# Shaping a minibinder against HisH

A tryptophan on a strand lends its broad indole ring to the binding site on HisH, a subunit of imidazole glycerol phosphate synthase from Fusibacter. The binder is a 73-residue miniprotein. All structures and binding effects here, however believable, are computed rather than measured.

Target sequence: MTIIIDYGVGNIFNVLNAFRKIDPDTKLSADPKAILTATHIILPGVGAFEDAMKALKTLGLDQTLIEAVDMKIPVLGICLGMQLLYEKSLENGTWQGLGLIPGTIDLFDKDAVSTIPHMGWNNLVHTAKSPFANIEGYAYFVHSYLAPLDPQYVYAYVDYEKSKVPAIVGRGNVYGMQFHPEKSSALGAKLIKQFYKLTQEAL

Starting binder: QERRDANGKVPLDGLSAESVRRFFFVYDMGDDLEAFLDQYPPEAAERLRDFYENPDEKVDFRSNQDFIDYLRQ

Modelled complex:
């Protein structure tokens, strides 16, 4: 059973609909016990990093997600949810994240990028280690902050002006997508299916 | 850069990149979809609602214009 973490941010109905096309038993939950019984966990998010982390902590879901990863339950972070997987964000302050992927979320380098936010369709470029490398195309992005371009954890990036923007990241059973697969149509659907295929083969 | 009709609404042939951006903001944030759709005549509103409720998994978009062209079909 796939569980989408419902911690009170974003339009989780659209995320629910996208994942139900692959796992019809997909449910929303904020209950730690239910979440730890999942076969797959989806961490969605939009908006401010600080607010999202406060909401997770208030519900005890920060600890639940760390425990789920230790139990080898696959986790996929989407948009802000990908950024929450990192150690820290510099968005309007300095905020601790879930610490599941090493690195700091930071603003685009203004010497490299003149238009912030990065908004619109952009073409995925896979790294040599990408488990998604057979899936080509454009995804929809909307963000002002980005993960570090660390070759240990970056599976795919996009070129945006003079910046290479991490688009798909991973570490062990933890995955992240900076774009919105639920609204990236055919590409998004293929990427979601591949996430399930990869994690079924590992189990 | 949206074009509006005589009733002040944005028909399918008046959509712009701004229209797409505003729609995807509503899509992401979970704002009141029907209040947002009031600025579109019935044909345009129905196409946007259809995508919102069930995005087409068989189409690849490469740009805002591709999305607009899709809505106009």
């Amino acid at each position: 059973m796939t569980i989408i973490i419902d911690y009170g941010v974003g339009n989780i109905f659209n995320v629910l609909n996208a994942f139900r096309k692959i796992d019809p038993d997909t449910k929303l939950s904020a209950d730690p016990k239910a979440i730890l019984t999942a076969t797959h966990i989806i961490l969605p998010g939009v908006g401010a990093f600080e607010d999202a982390m406060k909401a997770l902590k208030t519900l005890g879901l920060d600890q639940t997600l760390i425990e789920a990863v230790d139990m080898k339950i696959p986790v996929l972070g989407i948009c802000l949810g990908m950024q929450l997987l990192y150690e820290k964000s510099l968005e309007n302050g300095t905020w601790q994240g879930l610490g599941l992927i090493p690195g700091t979320i930071d603003l685009f380098d203004k010497d490299a990028v003149s238009t912030i936010p990065h908004m619109g369709w952009n073409n995925l470029v896979h790294t040599a280690k990408s488990p998604f490398a057979n899936i080509e195309g454009y995804a929809y992005f909307v963000h002002s902050y980005l993960a570090p371009l660390d070759p240990q954890y970056v599976y795919a990036y996009v070129d945006y002006e003079k910046s290479k923007v991490p688009a798909i990241v991973g570490r062990g059973n933890v995955y992240g997508m900076q774009f919105h697969p639920e609204k990236s149509s055919a590409l998004g659907a293929k990427l979601i299916k591949q996430f399930y295929k990869l994690t079924q083969e590992a189990l | 850069q949206e074009r509006r009709d005589a009733n002040g609404k944005v028909p399918l042939d008046g959509l712009s990149a701004e229209s797409v951006r505003r729609f995807f903001f509503v899509y992401d944030m979970g704002d009141d979809l029907e209040a947002f759709l009031d600025q579109y005549p019935p044909e345009a509103a129905e196409r946007l609602r259809d995508f919102y409720e069930n995005p087409d998994e068989k189409v690849d978009f490469r740009s805002n214009q591709d999305f607009i062209d899709y809505l106009r079909q």

Each variant is made from the running best, initially the starting binder, and compared with it. Substitutions are always in the binder.

## Y52->F + D60->N

Y52 in helix 3 hydrogen-bonds to target N11, and loop residue D60 to the backbone of target L187. What follows from removing the former's hydroxyl and the latter's charge?

The modelled interface deteriorates sharply, leaving no reliable placement for the binder. Disturbed hydrogen bonds may be responsible, but the two effects cannot be separated.

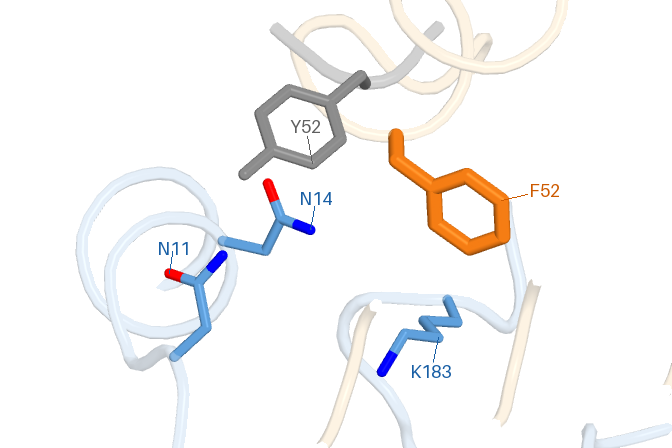
Y52->F near target N11, N14 and K183, with the old side chain gray, the new one orange and target residues blue. In every panel, a dashed line is a polar contact in that particular model; only those that persist from model to model count as bonds in the text.

## S63->M

Loop residue S63 only grazes target W121. How does a longer, hydrophobic methionine fare?

It is expected to hurt greatly, and no dependable binding geometry emerges. The loop may lack room for a large side chain.

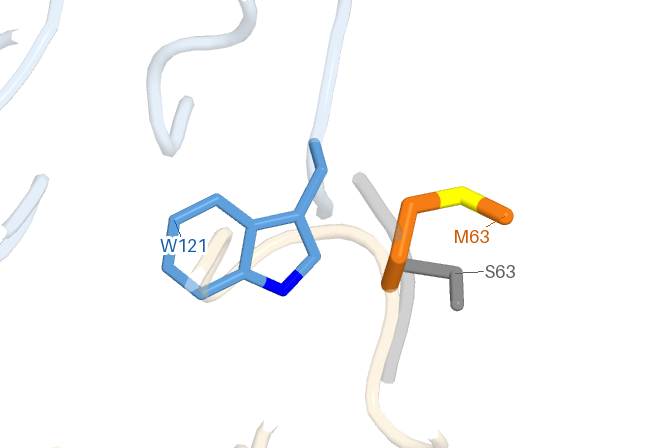
S63->M beside target W121, with the variant overlaid on the earlier design's pose.

## D28->Y + N64->D

D28 in helix 1 makes a backbone hydrogen bond with target N11 and a salt bridge with target K183, while lying near the target's like-charged E182. N64 in helix 4 hydrogen-bonds to target W121. What happens with tyrosine at 28 and aspartate at 64?

The pair comes out ahead in the prediction and becomes the running best. The binder shifts, and Y28 rests against target Y140, H180 and K183, hydrogen-bonding to the K183 backbone. D64 only skims target W121 and Y140, and binder Y52 loses its bond to target N11. Aromatic packing and relief of charge repulsion plausibly outweigh the losses, though neither substitution is tested alone.

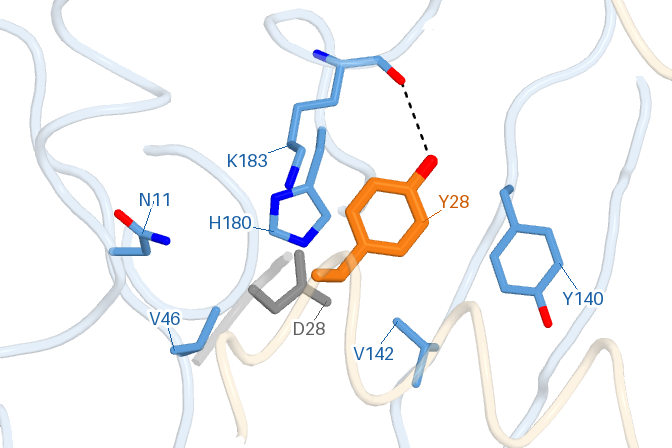
D28->Y among target N11, V46, Y140, V142, H180 and K183.

## R21->I + R62->I

R21 in helix 1 leans on target M119, while loop residue R62 lies against target Y138 and hydrogen-bonds to it. What if both become isoleucine?

This variant falls far behind in the prediction, with no trustworthy pose. Short, branched isoleucine may lack the reach or polarity needed at one or both positions.

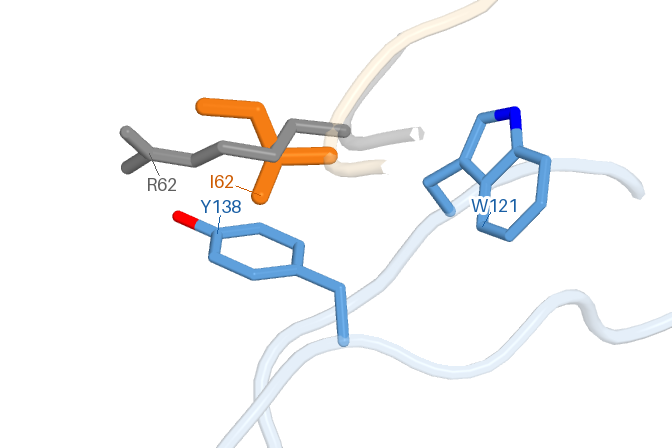
R62->I near target W121 and Y138.

## D60->S

D60 now only brushes target S185, A186 and L187. Does serine in this loop make a difference?

The substitution is expected to hurt. S60 stays lightly in touch with target A186 and L187. Binder D56 and E57 gain contacts, but R62 loses its hydrogen bond to target Y138, suggesting that aspartate helps set the loop's shape.

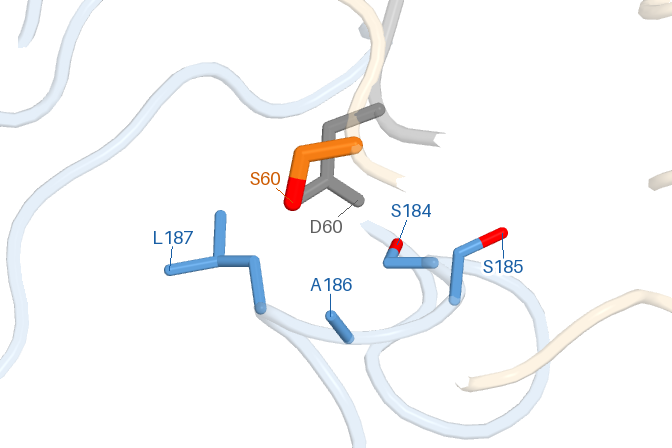
D60->S alongside target S184, S185, A186 and L187.

## F67->W

F67 in helix 4 has no consistent contact with the target. What does a larger aromatic ring do?

The modelled interface improves, and W67 joins the running best. It packs against target W121, probably because indole reaches farther than phenyl. Binder V20 also meets target Y140, and binder Y28 moves its hydrogen bond from the backbone of target K183 to that of Y140, although R62 gives up its bond to target Y138.

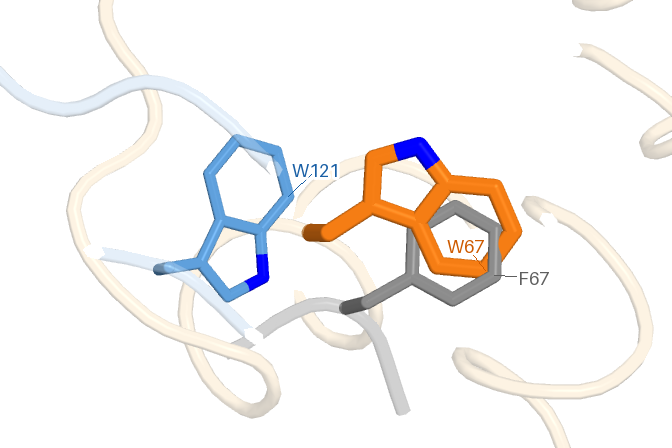
F67->W next to target W121.

## V20->M + F61->V

V20 in helix 1 touches target Y140, and loop residue F61 sits against target W121 and S185. What comes of enlarging the first and shrinking the second?

Together they are expected to hurt badly, and the binder cannot be placed with confidence. Lost ring packing at 61 or crowding at 20 could each explain it.

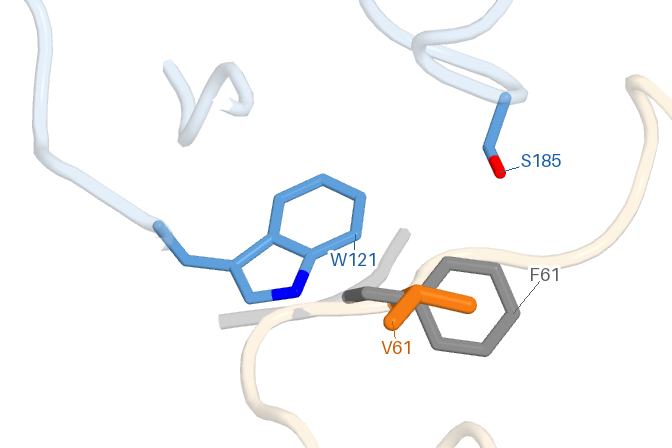
F61->V beside target W121 and S185.

## E53->T

E53 in helix 3 makes no lasting target contact. How does threonine compare?

It comes out about level in the prediction and is not kept. T53 does not engage the target either, which probably explains the indifference.

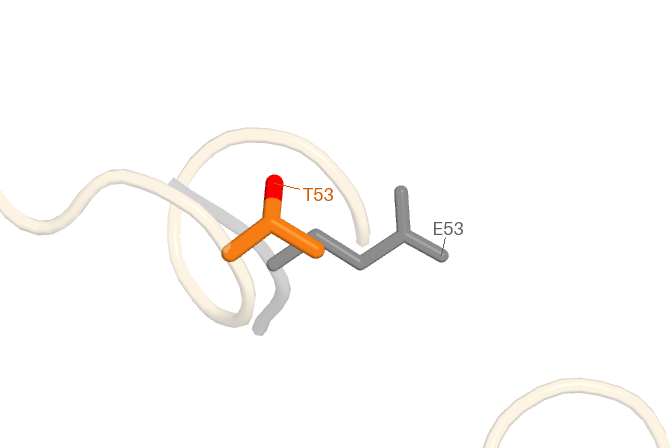
E53->T, with no target residue close enough to draw.

## S63->M with W67 present

S63 now has a backbone hydrogen bond with target W121. How does methionine fare in this altered setting?

Again the modelled interface deteriorates severely, without a credible pose. The same result in two backgrounds suggests that this loop position needs a small or polar residue.

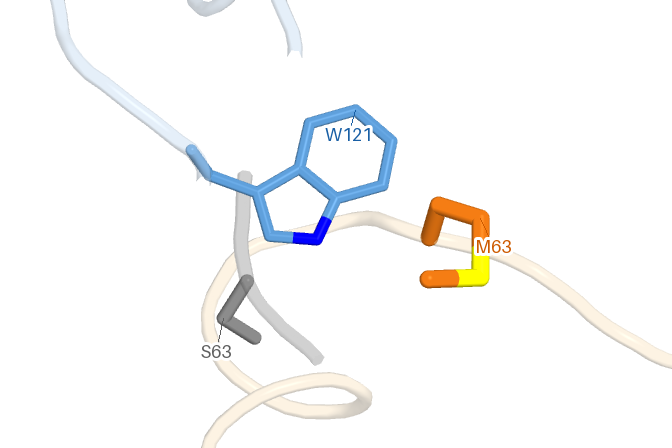
S63->M near target W121, with the variant superimposed on the earlier design's pose.

## F24->L

F24 in helix 1 nestles against target W121 and Y140. What if it stays hydrophobic but loses its ring?

Leucine comes out far behind in the prediction, despite touching the same residues. Binder F25 gains packing on target M119 and V142, but V20 loses target Y140, and Y28's hydrogen bond returns to the target K183 backbone. The flat ring probably seats the helix in a way leucine cannot.

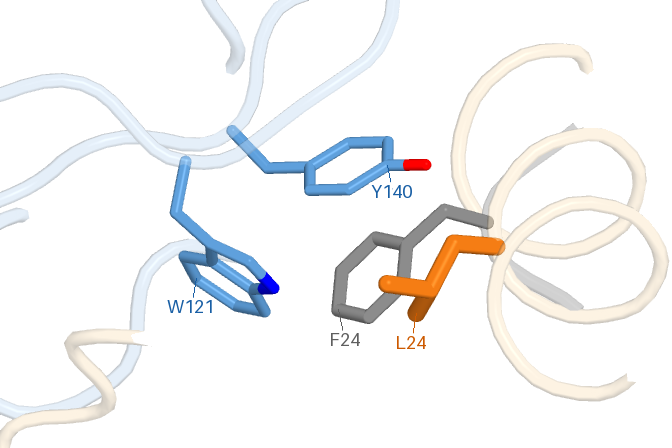
F24->L against target W121 and Y140.

## E57->S

Loop residue E57 lies against target K21 in a salt bridge and shares a backbone hydrogen bond with target A186. What is the effect of a short, neutral serine?

It is expected to hurt a great deal. The backbone bond survives, but contact with K21 disappears, so glutamate's charge and reach appear important.

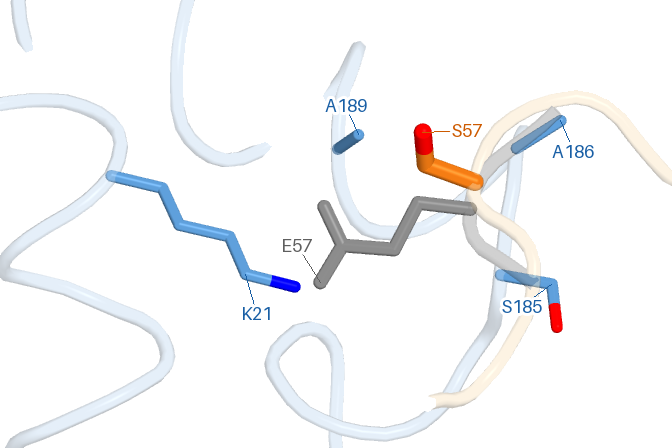
E57->S near target K21, S185, A186 and A189.

## Y28->A

Y28 contacts target Y140, V142, H180 and K183 and hydrogen-bonds to the Y140 backbone. What happens when it is trimmed to a methyl group?

The modelled interface deteriorates greatly. A28 makes only glancing contact with target N11, V46, H180 and K183, and binder Y27 loses its backbone bond with K183. This points to Y28 as an anchor.

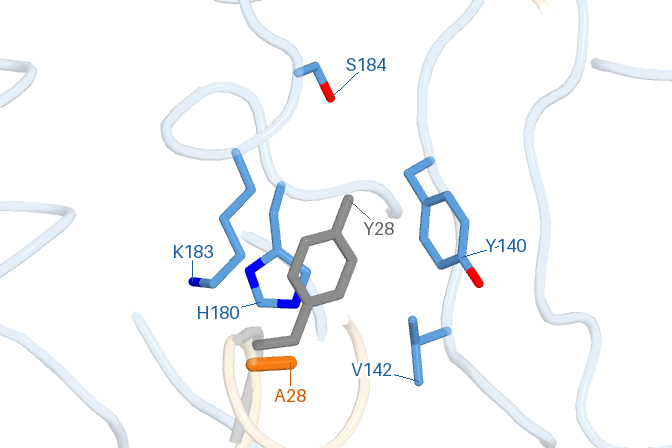
Y28->A among target Y140, V142, H180, K183 and S184.

## Y27->V

Y27 in helix 1 rests on target K183 and has a backbone hydrogen bond with it. How does the smaller valine do?

Valine is expected to help and is carried forward. It packs against target H180 and K183, while binder Y28 reaches target C79 and F141 and binder Y52 gains a backbone bond with K183. Some contacts go, including binder M29's with target V46. Less bulk at 27 may let Y28 settle deeper.

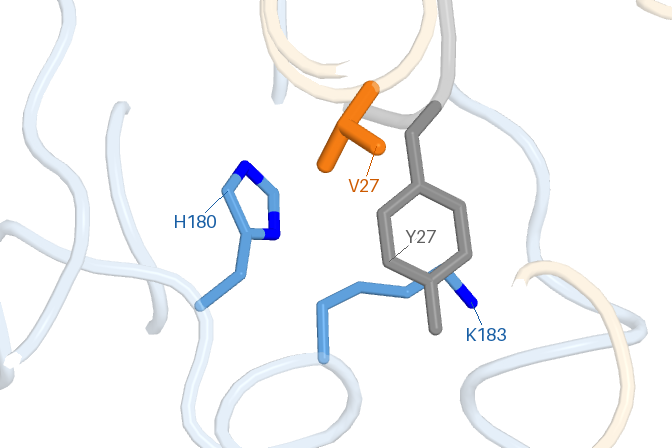
Y27->V beside target H180 and K183.

## Y28->M + E53->D

Y28 now sits among target C79, F141, V142 and H180, still bonded to the Y140 backbone. E53 just grazes target N14. What do methionine and aspartate bring?

The variant comes out behind in the prediction. M28 keeps only the packing on V142 and H180, and D53 brushes target N14 and K183. Losing tyrosine's ring and hydroxyl is the likelier cause, given the earlier single substitutions at these positions, but D53 may contribute.

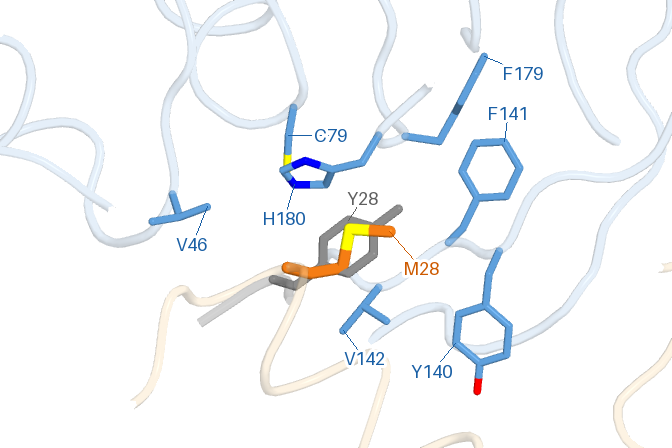
Y28->M amid target C79, Y140, F141, V142 and H180.

## V20->Q

V20 now packs against both target W121 and Y140. What does a longer, polar glutamine change?

The modelled interface deteriorates. Q20 retains that packing and hydrogen-bonds to W121, and binder Y28 gains contacts, but binder D64 loses its own bond to W121. The contacts do not clearly explain the result, though burying an amide may be costly.

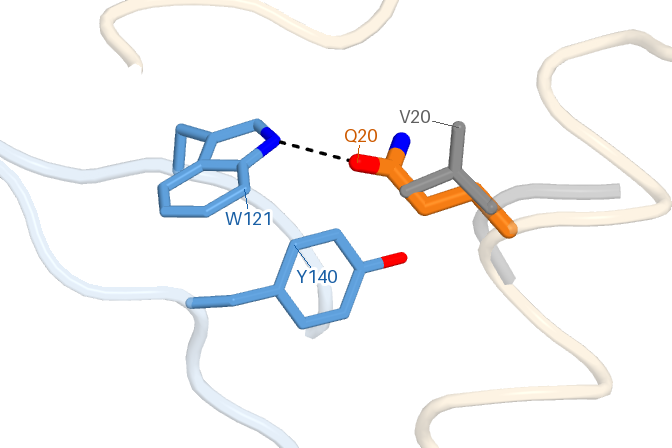
V20->Q next to target W121 and Y140.

## The resulting design

The overall best carries Y27->V + D28->Y + N64->D + F67->W. It comes out far ahead of the start in the prediction, with a confidently modelled interface.

Final binder: QERRDANGKVPLDGLSAESVRRFFFVVYMGDDLEAFLDQYPPEAAERLRDFYENPDEKVDFRSDQDWIDYLRQ

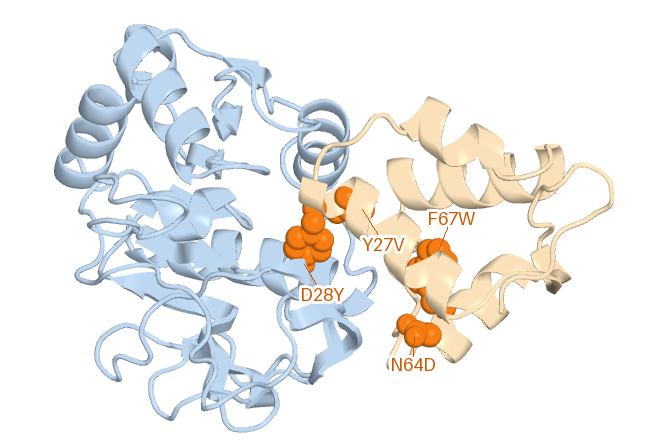
The whole final complex, with the target pale blue, the binder pale orange and side chains that differ from the start as orange spheres.

## What HisH wants from a binder

The predictions favor aromatic side chains in two regions. Tyrosine at binder position 28 fits among target C79, F141, V142 and H180 and bonds to the Y140 backbone, with a compact valine beside it at 27. Around target W121, they favor binder F24 and W67, with valine preferred to glutamine at 20. In the binder's loop, they favor glutamate at 57 opposite target K21, aspartate at 60 and serine at 63.

Binder R21, Y52, F61 and R62 also contact the target and seem worth keeping, although each is changed only in a pair. Position 53 tolerates threonine. The predictions argue against removing the rings at 24 or 28, giving up the salt bridge at 57, or placing a bulky methionine at 63.